Substitutions in a minibinder against a DUF4258 domain-containing protein

The starting design was a 77-residue minibinder that set two helices against a DUF4258 domain-containing protein from the TACK group. All structures and outcomes here come from computation, not from measurements of binding.

Target sequence: MRVPPIVTVTRHCLKRVLERAQVYDRIEGLKLVEKVLREGEIVDERGRHLLVKLGKHYIILRRAEEGYLAVSYTIGVVPRGFTERLRGRRFEPGFTIKLARSRR

Starting design: MKKKSKAADLNLLFQSKVTLFSDTLAEVKYFRRLVKENPGGPKSPEYKKQYKKKKRQAKELLQEIEDFLKEYFEEEQ

On the binder's first helix, D9, L12, L13, S16 and T19 lay against target strand residues I6 and F95 to K98, and S16 hydrogen bonded to the backbone of T96. Binder L20 touched target L30 and F95, while binder D23 formed a salt bridge with target R26. From the second helix, K53, K54 and Q57 gathered around target D25, I27 and E28. Each variant was compared with the current lead, initially this design.

L13H+Q57K was far inferior by the score, and no reliable bound structure emerged. Binder L13 had rested on target I6, T96, I97 and K98, and Q57 had hydrogen bonded to target D25 and touched I27. The variant put a more polar ring at one site and a positive charge at the other, and their effects could not be separated.

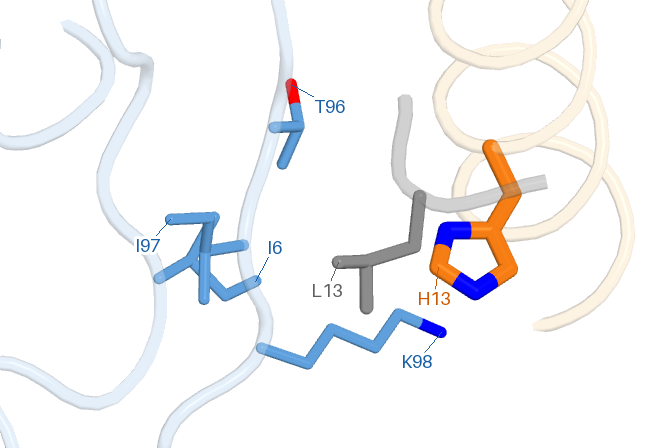
L13H near target I6, T96, I97 and K98, with the old side chain gray, the new one orange and target residues blue. Here and below, any dashes link polar atoms that lie close in one sampled model; a bond that most other predictions lack is treated as absent in the text.

E60D was predicted to be tolerated, with essentially no change. Binder E60 had only grazed target K31, and the shorter aspartate made no lasting contact. Binder K53 also stopped packing against target D25. Neither contact appeared to matter much here, and the starting design remained the lead.

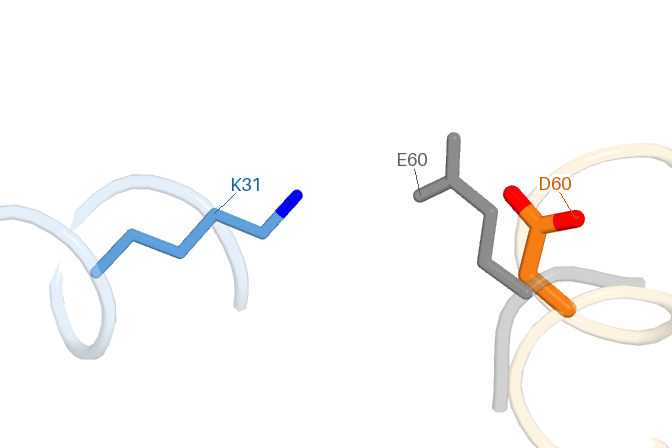
E60D beside target K31.

With L20P+D23E, predicted binding was much weaker, and the binder could not be placed with confidence. Binder L20 had covered target L30 and F95, and D23 had paired with R26. Proline disrupts helices, which makes it the likelier cause, but the longer acid at position 23 was not tested alone.

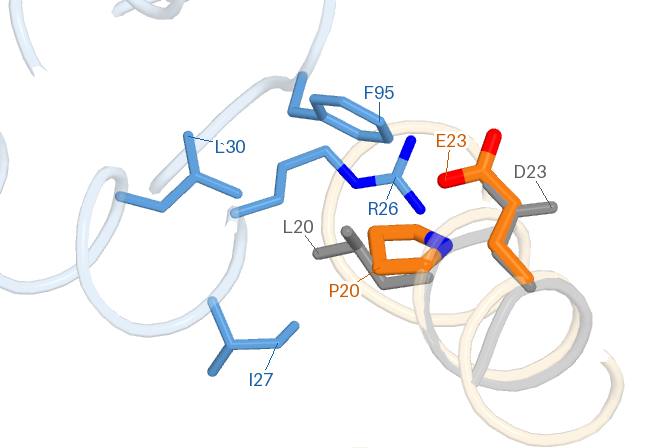
L20P+D23E laid onto the earlier design's pose, with target R26, I27, L30 and F95.

Predicted affinity was lower for D9N+L20Q. Binder N9 touched target I6 as the aspartate had, while Q20 kept the contacts with target L30 and F95 and added I27. A polar amide among these hydrophobic side chains may have been costly, although this pair alone could not show which substitution was responsible.

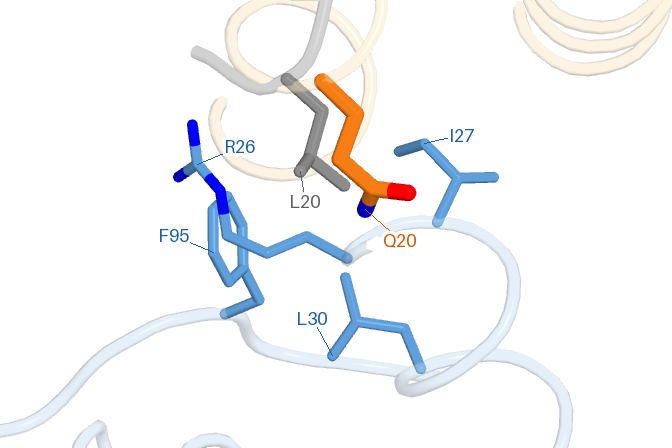
L20Q among target R26, I27, L30 and F95.

T24Y was predicted to diminish binding. Binder T24 had just brushed target I27, whereas tyrosine lay against D25 and I27 and hydrogen bonded to D25 and the backbone of R26 and I27. Binder K53 meanwhile lost its packing on D25. The large ring may have crowded an already occupied site, but the contacts gave no clear explanation.

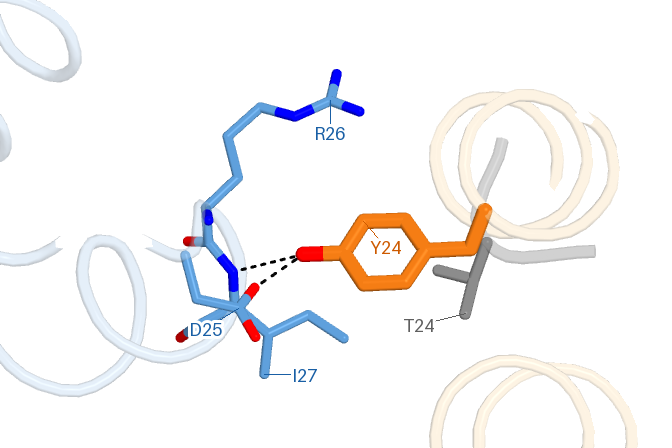
T24Y next to target D25, R26 and I27.

L13S+S16E was predicted to be severely damaging, leaving no trustworthy model of the complex. It removed the leucine's nonpolar bulk from the target strands and put a long acid where binder S16 had fitted against target F95 and bonded to the T96 backbone. Either change could have undermined the site.

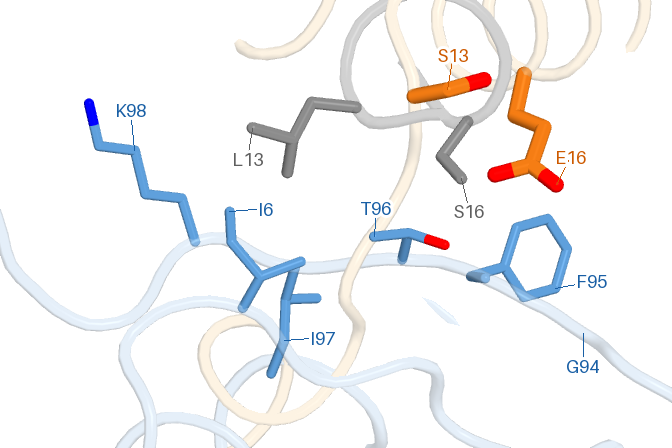
L13S+S16E superimposed on the earlier design's pose, with target I6 and G94 to K98.

S16G was inferior by the score, and its binding position was uncertain. Glycine lacks the serine side chain that had nestled against target F95 and T96, and it also makes a helix less stable. Lost packing, a lost hydrogen bond to the T96 backbone or a looser helix could each have contributed.

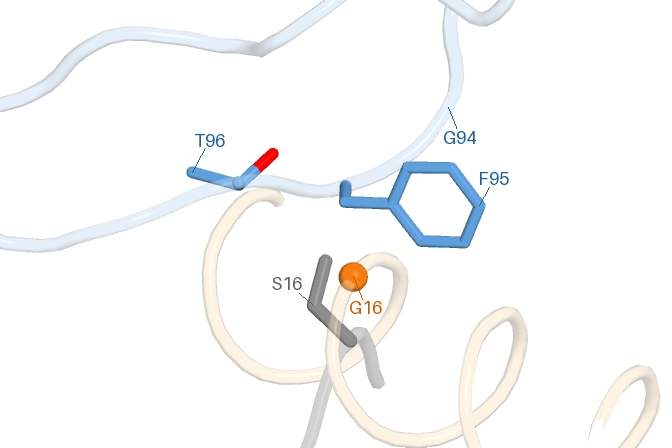
S16G facing target G94, F95 and T96.

D9Q was predicted to be advantageous and became the current lead. Binder position 9 touched target I6 both before and after, so no new partner accounted for the gain. Glutamine is uncharged, longer and more favorable in a helix than aspartate, which may have suited a position beside a hydrophobic residue.

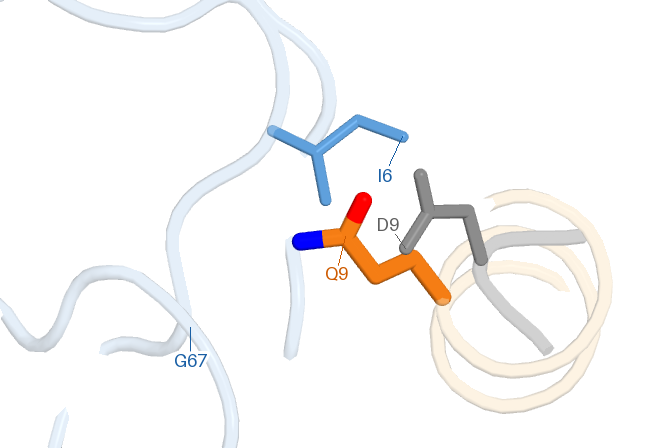
D9Q with target I6 and G67.

F31Y left predicted affinity about level and was not retained. Neither ring at binder position 31 made a persistent contact with the target, so the added hydroxyl had no evident partner there.

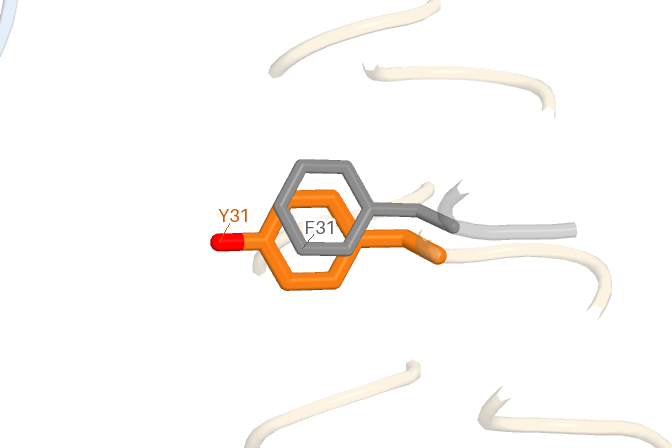
F31Y, with no target residue near enough to be drawn.

L13Y was predicted to boost binding and joined D9Q in the current lead. Binder Y13 lay on target T96, I97 and K98, the same residues the leucine touched in the preceding lead. Its broad ring plausibly covered this strand more fully than leucine, or the smaller histidine and serine tried earlier in pairs. The gain came despite binder R56 approaching the similarly charged target K31.

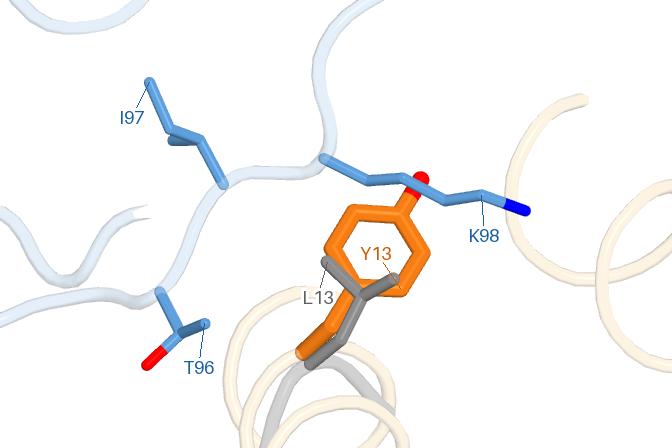
L13Y against target T96, I97 and K98.

L20Q, this time alone, gave weaker predicted binding. Glutamine again reached target I27 as well as L30 and F95, but touching another residue did not compensate for replacing leucine. This supported the inference that the patch prefers a nonpolar partner, and suggested that L20Q could account for the earlier loss with D9N+L20Q.

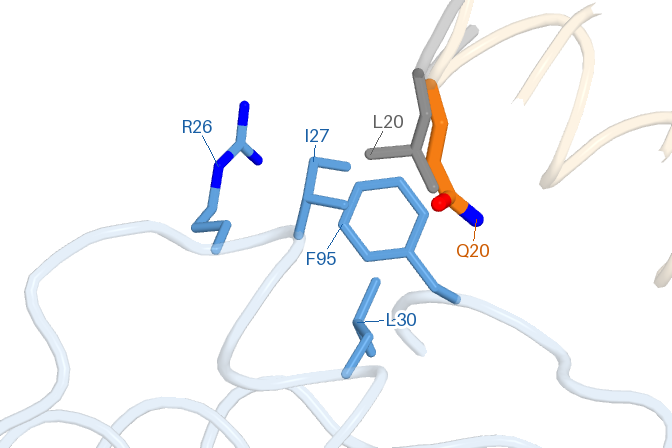
L20Q with target R26, I27, L30 and F95.

For S16D+L20Y, predicted affinity was far lower, and no dependable binding arrangement was found. A charged group replaced binder S16 beside the target T96 backbone, and a bulky ring replaced L20 against target L30 and F95. Both may have fitted poorly, but their shares of the loss were unresolved.

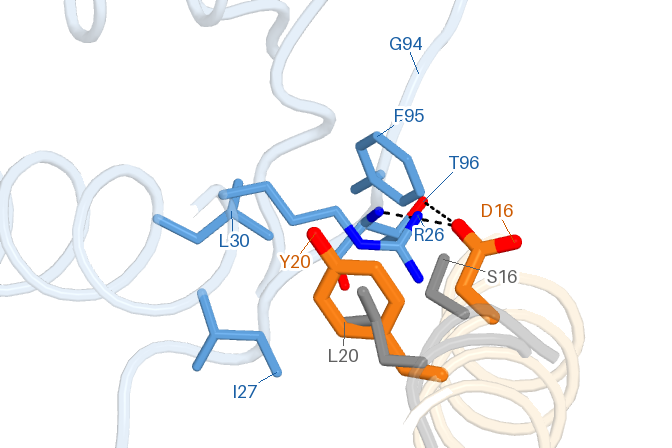
S16D+L20Y near target R26, I27, L30, G94, F95 and T96.

K53F+F68Q was superior by the score, and both substitutions passed into the current lead. Binder F53 gave up the lysine's salt bridge with target D25 and instead lay against D25 and E28. Binder Q68 hydrogen bonded to target K98, where phenylalanine had made no consistent contact. Elsewhere, binder R56 no longer sat close to target K31, though binder E27 came near the similarly charged target D25. The new packing, the hydrogen bond or both may have helped, since neither substitution was isolated.

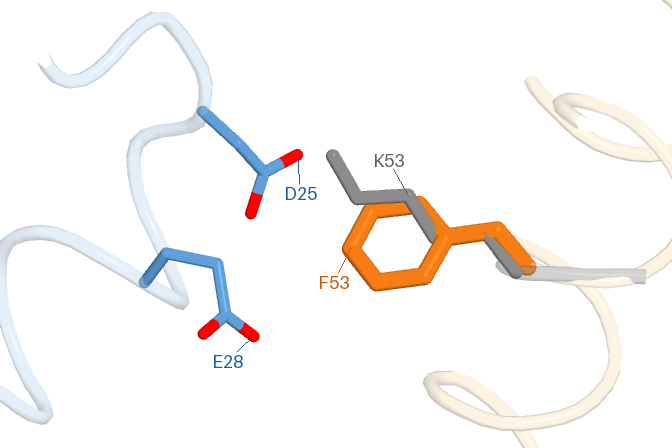
K53F alongside target D25 and E28.

L10N was predicted to be damaging. In the current lead, binder L10 rested on target I6. Asparagine exchanged that contact for a hydrogen bond to target K98, and binder E71 lost its salt bridge to the same lysine. The new bond was apparently a poor return for the hydrophobic contact and the charge pair.

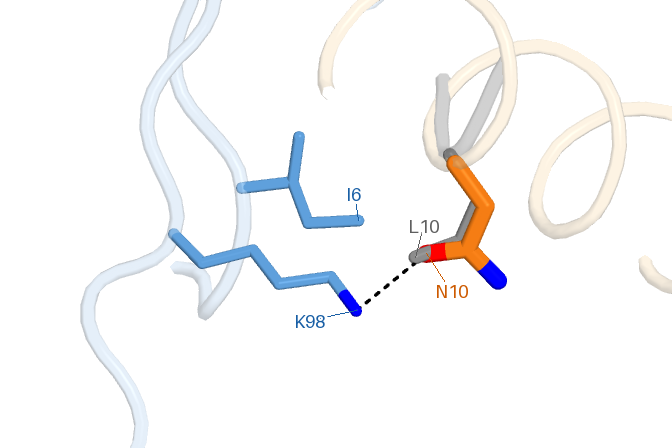
L10N with target I6 and K98.

S5K made no appreciable difference to predicted binding, and the lead was unchanged. Binder S5 had no regular partner on the target, and lysine only skimmed target E65. Opposite charges meeting so loosely at the edge of the interface probably offered little.

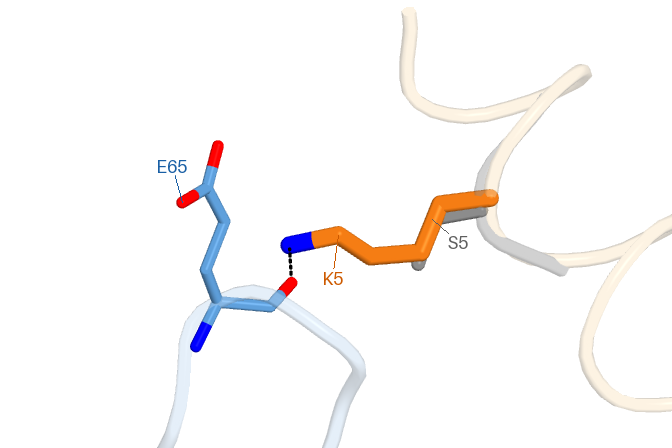
S5K near target E65.

Q57R was predicted to diminish binding sharply. Binder Q57 had hydrogen bonded to target D25 and E28 while touching I27. Arginine formed salt bridges with both acids and packed against I27 and E28, but it also brought positive charge close to target K31, and binder F53 lost its packing on E28. Relief of the like-charge contact between binder E27 and target D25 did not offset this. The site may suit a neutral amide better than a long cation, a reading also consistent with the earlier variant containing Q57K.

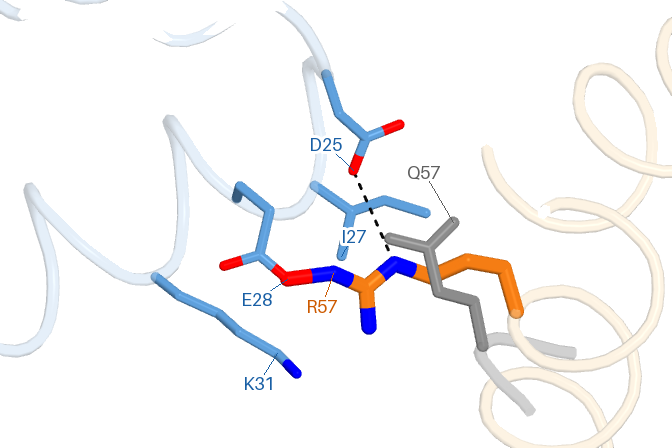
Q57R among target D25, I27, E28 and K31.

The best design overall carried D9Q+L13Y+K53F+F68Q. It was far superior to the starting design by the score, and its interface was predicted with confidence.

Final design: MKKKSKAAQLNLYFQSKVTLFSDTLAEVKYFRRLVKENPGGPKSPEYKKQYKFKKRQAKELLQEIEDQLKEYFEEEQ

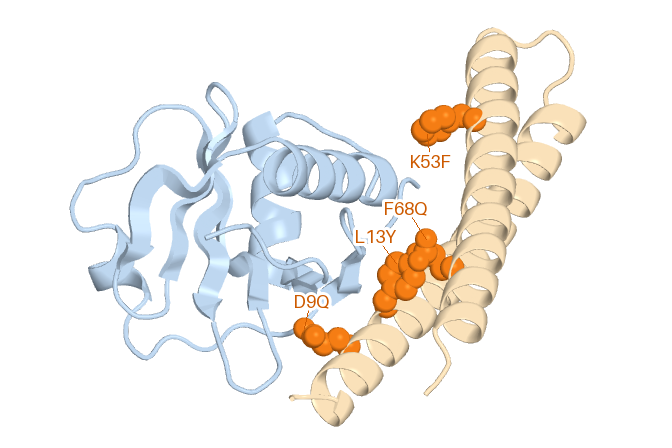
The whole final complex, with the target pale blue, the binder pale orange and side chains that differ from the start as orange spheres.

Along the target strands, the predictions favored glutamine at binder position 9 and leucine at 10 against target I6, and tyrosine at 13 across target T96 to K98, with binder L12 also resting on T96. They favored keeping the small serine at 16, bonded to the target T96 backbone, and leucine at 20 on target L30 and F95.

Around the target's charged residues, the preferred model had neutral Q57 hydrogen bonding to target D25 and E28, with binder F53 lying against them. Binder Q68 bonded to target K98, although F53 and Q68 were supported only as a pair. Salt bridges joined binder D23, K54, E60 and E71 to target R26, D25, K31 and K98 respectively, but their individual worth was not established.

The predictions argued against polar amides at binder positions 10 and 20, glycine at 16, tyrosine at 24 and arginine at 57. Acids at 16, proline or tyrosine at 20, histidine or serine at 13 and lysine at 57 were suspect only from paired substitutions, while the changes tried at 5, 31 and 60 mattered little. On this target, the predictions favored preserving hydrophobic packing and well-placed neutral hydrogen bonds over adding polar contacts that displaced existing ones.